A methionine near the C-terminus of the target, the small subunit of isopropylmalate/citramalate isomerase from Methanocaldococcus jannaschii, meets side chains from two helices of a 77-residue minibinder. Structures and effects on binding are all computed here, so they are plausible guesses and not measurements.

Target sequence: MRSIIKGRVWKFGNNVDTDAILPARYLVYTKPEELAQFVMTGADPDFPKKVKPGDIIVGGKNFGCGSSREHAPLGLKGAGISCVIAESFARIFYRNAINVGLPLIECKGISEKVNEGDELEVNLETGEIKNLTTGEVLKGQKLPEFMMEILEAGGLMPYLKKKMAESQ

Starting binder: MTIREQFKKNARGYKRGRKRVEKALAKNPDSKGLKGQLQFYRVLIKIFAKSENAADEVLEMKMDAVKNMIKFFRSQQ

The two are predicted to dock like this:
């Protein structure tokens, strides 16, 4: 997996909950490509029409709060979101995102340093974030090795299957 | 019980389970069932490796991973 990501910012505020990310009426869908059509429609009804593969979501505090919904990070991955950067994440959303293979970076100050439409270059290994539009550099929180291993495998179940194969 | 205490208890249990299966395999080396159980315990022990100084959030993620591994193994019978 290449650890360098480059993408355009879609910016949201604090307390973006799981209904904003994937409204409950769409939980009947289970495939990433199906869910992708409806992501972020609780916050921006036109988001699925505008998002492009590789794009980056920037959020404020408590991104992914509300009820537990694996569908939410799965849909974001299905839409081609390369990572989510936020001031902080709800704990359950963080776990669900790693488990479905969606990279996350916690970065204090990100809301003040990026605007919607900015181009970012993100190093997942170091947590470094370069704002290519403004020239500013920020330091996000480096992911623990275990979470990186899960992300590199493509999610929790691929990770576990890999470990079983290795122990034969 | 704290997450760290639960983690340590589980880790000891998986090591004992591996030893029990290793002893059984010495008596019945061609058992595919015992070989599968040994593989299972080795994966659980590997997930728990390098955790003594890990943050609580990493322990939580590892405990979740183990829960899923147990569920997966049981589904394979």
């Amino acid at each position: 997996m290449r650890s360098i990501i480059k993408g355009r910012v879609w910016k949201f505020g604090n307390n973006v909950d799981t209904d904003a990310i994937l409204p409950a009426r769409y939980l009947v869908y289970t495939k990433p490509e199906e869910l992708a059509q409806f992501v972020m429609t609780g916050a921006d009804p036109d988001f699925p029409k505008k998002v492009k593969p590789g794009d980056i979501i920037v959020g404020g505090k408590n991104f992914g709060c509300g009820s537990s919904r694996e569908h939410a990070p799965l849909g974001l991955k299905g839409a081609g979101i390369s990572c989510v950067i936020a001031e902080s994440f709800a704990r359950i959303f963080y776990r669900n995102a790693i488990n479905v293979g969606l990279p996350l970076i916690e970065c204090k100050g990100i809301s003040e340093k990026v605007n919607e439409g900015d181009e970012l270059e993100v190093n997942l290994e170091t947590g470094e974030i370069k704002n290519l539009t403004t020239g500013e550099v920020l330091k996000g929180q480096k992911l623990p090795e275990f979470m990186m291993e899960i992300l590199e495998a493509g999610g929790l179940m691929p990770y576990l299957k890999k470990k079983m194969a290795e122990s034969q | 019980m704290t997450i760290r205490e639960q983690f340590k208890k589980n880790a000891r249990g998986y090591k004992r389970g591996r030893k029990r299966v290793e002893k059984a395999l010495a008596k019945n080396p061609d058992s595919k069932g015992l070989k599968g159980q040994l593989q299972f315990y080795r994966v659980l022990i590997k997930i728990f490796a390098k955790s003594e100084n890990a943050a609580d959030e990493v322990l939580e993620m590892k405990m979740d991973a183990v829960k899923n591994m147990i569920k997966f193994f049981r589904s394979q019978q």

That methionine is M164. Binder helix 2 lies against it and target K163, S167 and F146. Helix 3 runs from target R91 and R95, past F146 and M147, to L160 and M164. Each candidate is built on and compared with the template, the best design so far, which is initially the starting binder.

## Candidate 1: Q39K

Q39K, in helix 2, is predicted to impair binding. The glutamine rests against target M164 and S167 and hydrogen-bonds to the M164 backbone. Lysine does the same and also reaches target Q168, so the contacts do not explain the loss. Q39 stays.

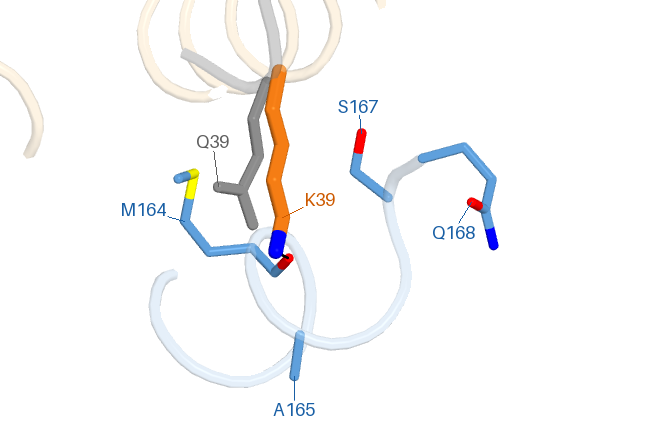
Q39K beside target M164, S167 and Q168, with the old side chain gray, the new one orange and target residues blue. Dashes in these pictures mark polar contacts in a single prediction; only those that persist from model to model count as bonds in the text.

## Candidate 2: I47W and K50N

I47W in helix 2 and K50N in a loop together give a predicted loss. I47 contacts target F146, and tryptophan extends to I150 and Y159, while neither residue at 50 engages the target steadily. The binder shifts, and its Q39 trades the target M164 backbone for those of K163 and E166. The large ring may force that move, but the edits are not tested separately. Neither is kept.

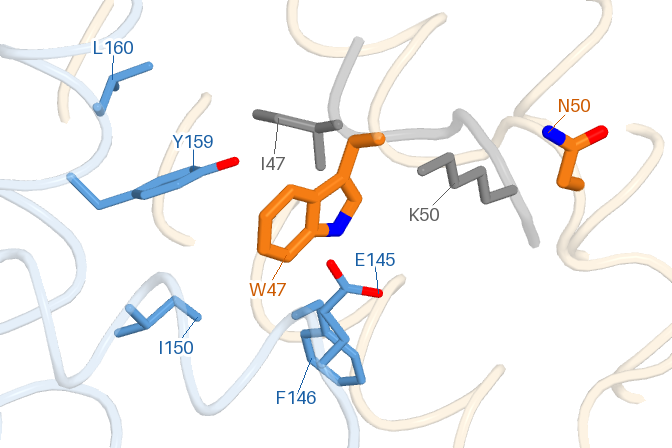
I47W and K50N, with target E145, F146, I150 and Y159.

## Candidate 3: V58D and D64H

The helix 3 pair V58D and D64H is expected to reduce affinity. V58 lies against target P144 and M147; aspartate touches P144 and F146 and hydrogen-bonds to the F146 and M147 backbone. H64 preserves the contacts of D64 with target R95 and N99. The new bonds may not repay the cost of partly burying a charge, though the histidine could also be responsible. Both edits are dropped.

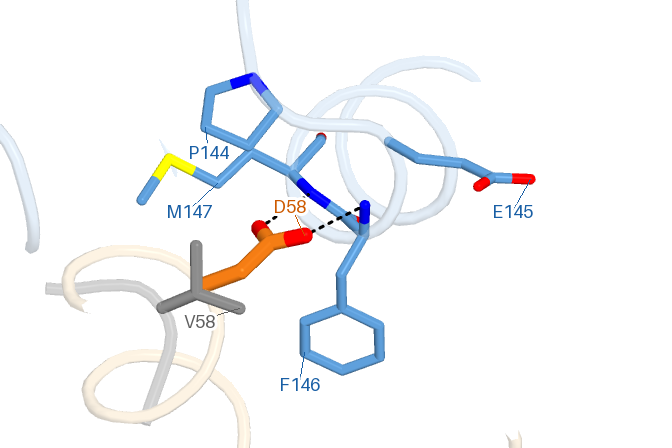
V58D among target P144, F146 and M147.

## Candidate 4: Q39E and F72W

Q39E with F72W, in helix 3, is computed to be probably unfavorable. Glutamate cannot donate a hydrogen bond to the target M164 backbone and bonds to S167 instead. W72 adds target L160 to the M157 and K161 contacts of F72. The binder shifts, and its M61 loses target I98 and F146, which may outweigh the additions. The template stands.

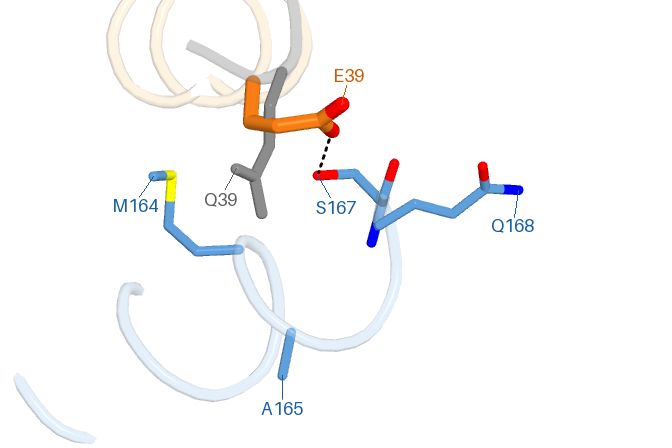
Q39E next to target M164, S167 and Q168.

## Candidate 5: M69F

M69F, in helix 3, is predicted to improve binding. Both side chains sit on target L160 and M164, but the more rigid ring may fit this hydrophobic patch better. Binder F72 now reaches M164 too, binder K46 bonds to the target E166 backbone, and binder K50 pairs with target E145. This candidate becomes the template.

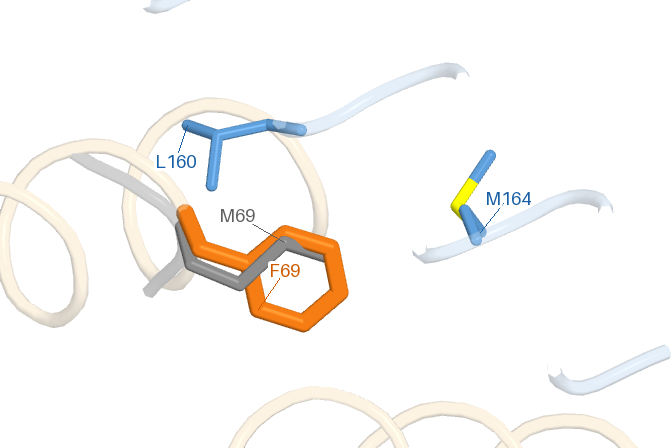
M69F against target L160 and M164.

## Candidate 6: V43A

V43A, in helix 2, leaves predicted binding about the same. Valine touches target K163 and M164; alanine keeps K163, loses M164 and bonds through its backbone to target S167. Elsewhere, binder I47 loses target F146. Gains and losses plausibly cancel, and the template keeps V43.

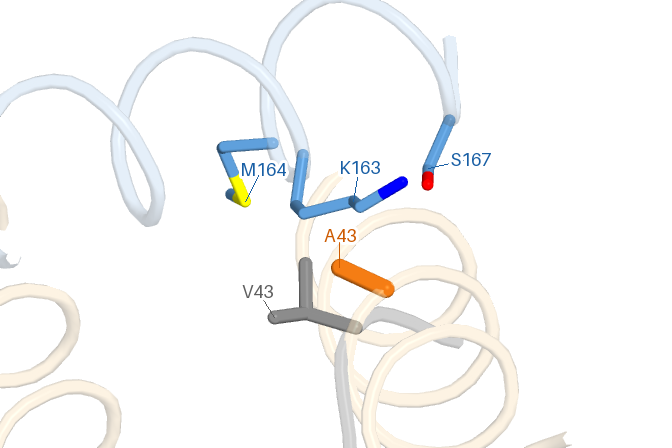
V43A with target K163, M164 and S167.

## Candidate 7: D30G

The loop edit D30G is computed to be neutral. Neither residue has a lasting contact with the target, which may be why removing the charge matters little. The edit is not carried forward.

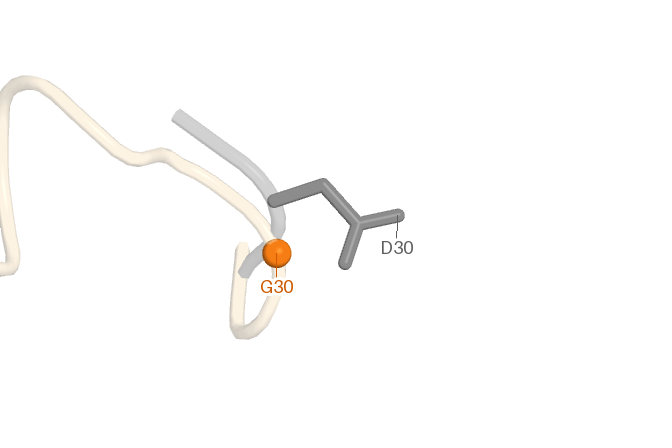
D30G, with no target residue near enough to draw.

## Candidate 8: K67M and F72W

Combining K67M and F72W in helix 3 brings no clear predicted change. Position 67 stays off the target, and W72 meets the same target M157, K161 and M164 as F72. The larger ring finds no new partner, and neither edit is adopted.

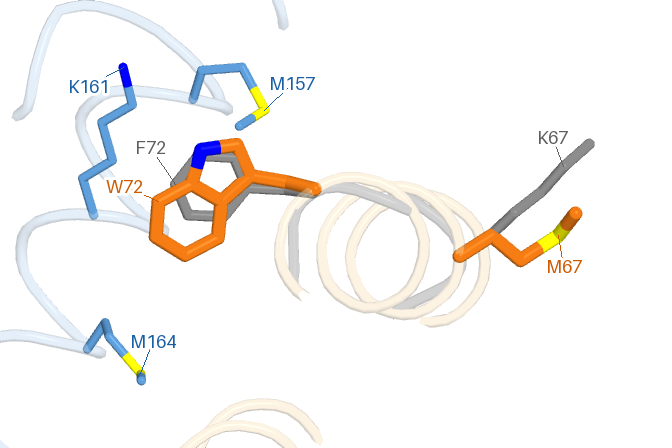
F72W and K67M, with target M157, K161 and M164.

## Candidate 9: F69L and F72W

With F69L and F72W, expected affinity holds level. Leucine covers target L160 and M164 as phenylalanine does, and W72 retains the partners of F72. Binder K46 and K50 lose their links to target E166 and E145. Position 69 seems not to need a ring, at least beside W72. The template is unchanged.

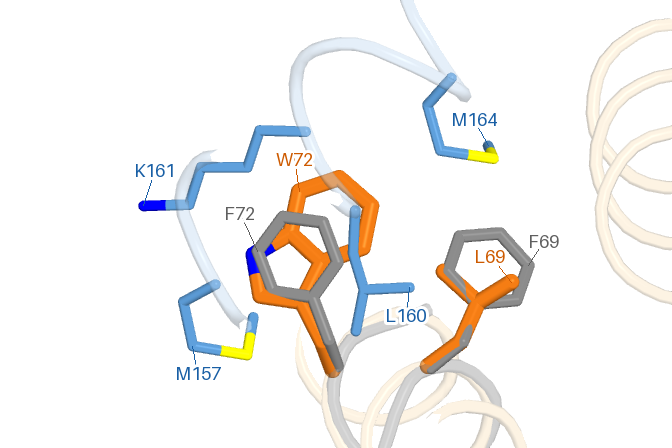
F69L and F72W along target M157, L160, K161 and M164.

## Candidate 10: R74K

R74K, late in helix 3, has little predicted effect. The edit preserves a positive charge where neither side chain holds on to the target, so a level result is unsurprising. R74 remains.

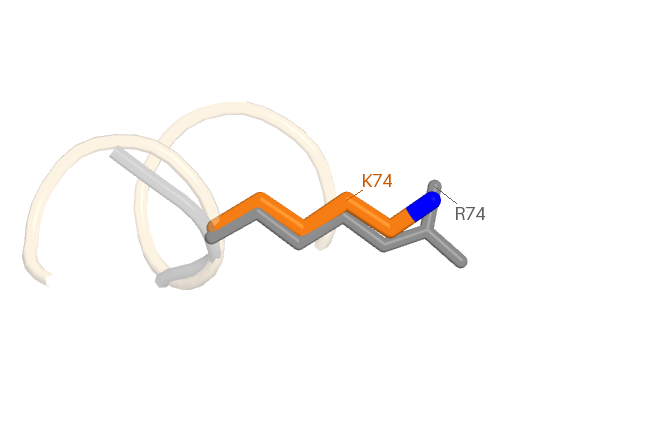
R74K, with no target residue within drawing range.

## Candidate 11: V43A and F69L

Together, V43A and F69L are expected to enhance affinity. A43 gains the backbone hydrogen bond to target S167, this time keeping both K163 and M164. L69 still covers target L160 and M164, although binder F72 loses M164.

V43A is neutral alone, as is F69L alongside F72W, so the benefit may depend on the pairing. Both positions touch target M164, and smaller side chains could let the two helices settle around it. Both edits enter the template.

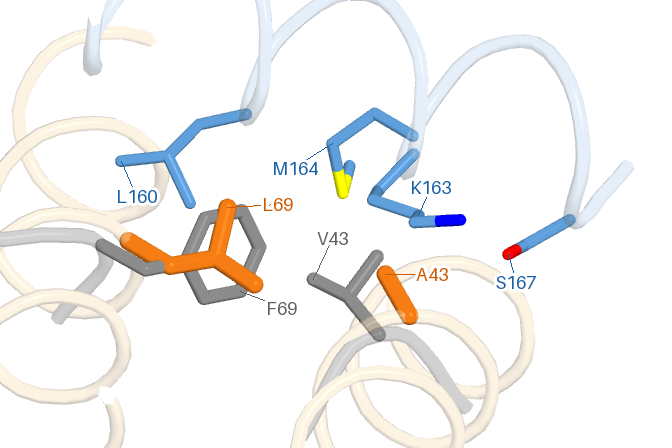
V43A and F69L around target L160, K163, M164 and S167.

## Candidate 12: F40L and F72W

F40L in helix 2, combined with F72W, gives a slight predicted gain. Position 40 only grazes target M164 before and after. W72 keeps target M157 and K161 and restores the M164 contact, while binder I47 picks up target K163. Tryptophan may help now that F72 falls short of M164, but its share cannot be separated from that of F40L. Both are carried forward.

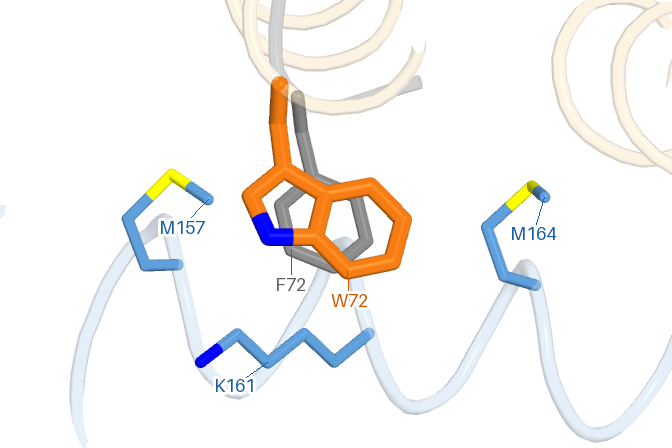
F72W beside target M157, K161 and M164.

## Candidate 13: K46S and E57M

K46S in helix 2 and E57M in helix 3 are computed to be neutral as a pair. Position 46 swaps a hydrogen bond to the target E166 backbone for one to K163. M57 gives up the salt bridges of E57 to target R91 and R95, but lies along both and Y94 while keeping M147. Nonpolar contact may compensate for the lost charge pairing. The template stays as it is.

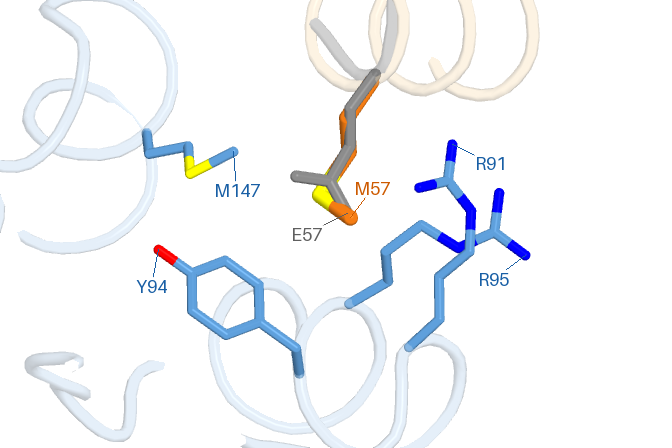
E57M among target R91, Y94, R95 and M147.

## Candidate 14: A65I and L69Y

A65I and L69Y, both in helix 3, are predicted to diminish binding sharply. A65 just brushes target F146, L156 and L160, whereas isoleucine presses against them. Y69 adds target M157 to L160 and M164. Farther away, binder Q39 and R42 lose contact with target S167, and binder E57 with target M147.

Extra bulk in the middle may pry at both ends of the interface, and the tyrosine hydroxyl may be costly to bury. Neither edit can be blamed alone, and both are discarded.

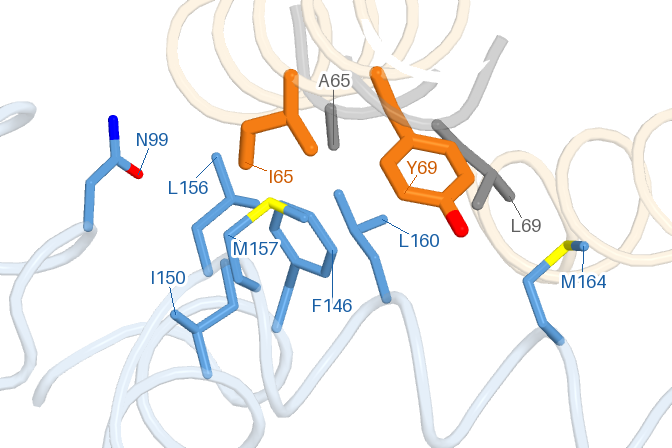
A65I and L69Y facing target F146, L156, M157, L160 and M164.

## Candidate 15: E57D

E57D is expected to leave affinity much as it is. The shorter acid keeps the salt bridges to target R91 and R95 but no longer touches M147, suggesting that this contact contributes little. The template retains E57.

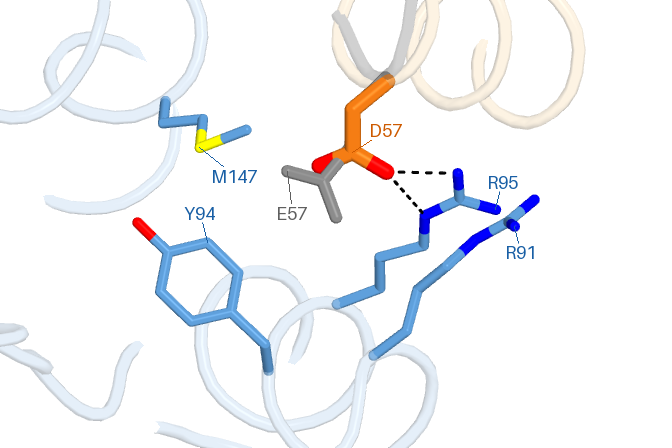
E57D near target R91, R95 and M147.

## Candidate 16: N28D and R42N

N28D in a loop and R42N in helix 2 yield neither a predicted gain nor a loss. Position 28 has no stable target partner. R42 leans on target S167 and bonds to the Q168 backbone, while asparagine only skims S167. Contacts at this possibly mobile chain end seem dispensable. Neither edit is kept.

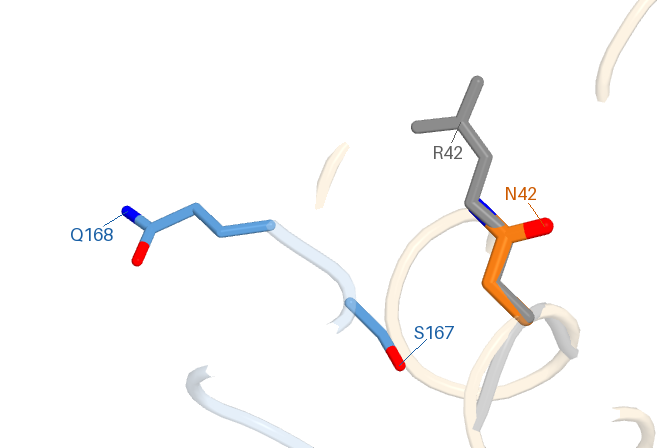
R42N by target S167 and Q168.

## Candidate 17: V66A

After V66A, in helix 3, predicted binding is essentially unchanged. Neither valine nor alanine makes sustained contact with the target, and the loss of contact between binder I47 and target K163 has no evident cost. V66 stays.

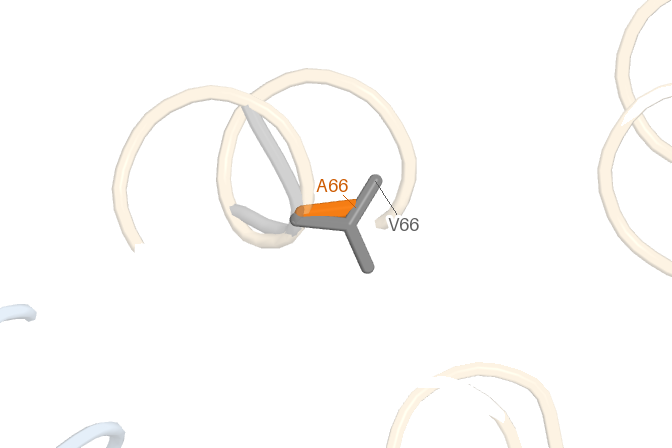
V66A, with no target residue close enough to show.

## What this target wants

The best design overall is candidate 12, which carries F40L, V43A, M69L and F72W and shows a large predicted gain over the start, with a confidently modelled interface.

Final binder: MTIREQFKKNARGYKRGRKRVEKALAKNPDSKGLKGQLQLYRALIKIFAKSENAADEVLEMKMDAVKNLIKWFRSQQ

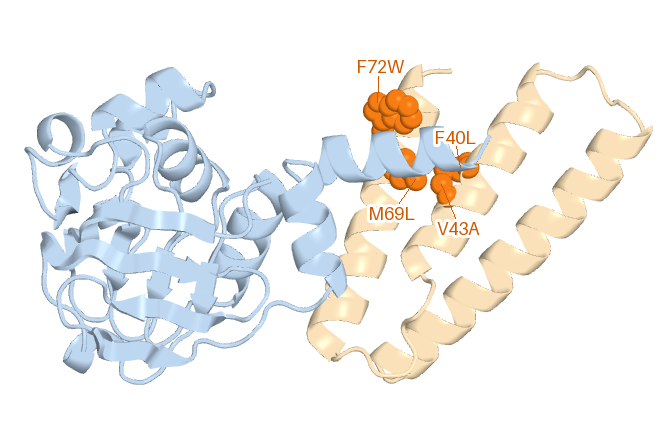
The final complex, with the target pale blue, the binder pale orange and side chains that differ from the start as orange spheres.

The predictions favor a close hydrophobic fit around target L160 and M164. At binder position 69, phenylalanine is preferred to methionine, and leucine paired with alanine at 43 does better still. An aromatic residue at 72 covers target M157 and K161, with tryptophan slightly ahead only in the company of L40, A43 and L69. Glutamine at 39, bonded to the target M164 backbone, is preferred to lysine and possibly to glutamate.

Binder I47, V58 and M61 supply nonpolar cover for target F146. Acids at 57 and 60 meet the target's R91 and R95 patch, though methionine at 57 is tolerated alongside S46. The edits tried at binder 28, 30, 42, 66, 67 and 74 appear to matter little.

The changes to avoid, each seen only in a paired edit, are tryptophan at 47, aspartate at 58 with histidine at 64, and above all the combined bulk of isoleucine at 65 and tyrosine at 69.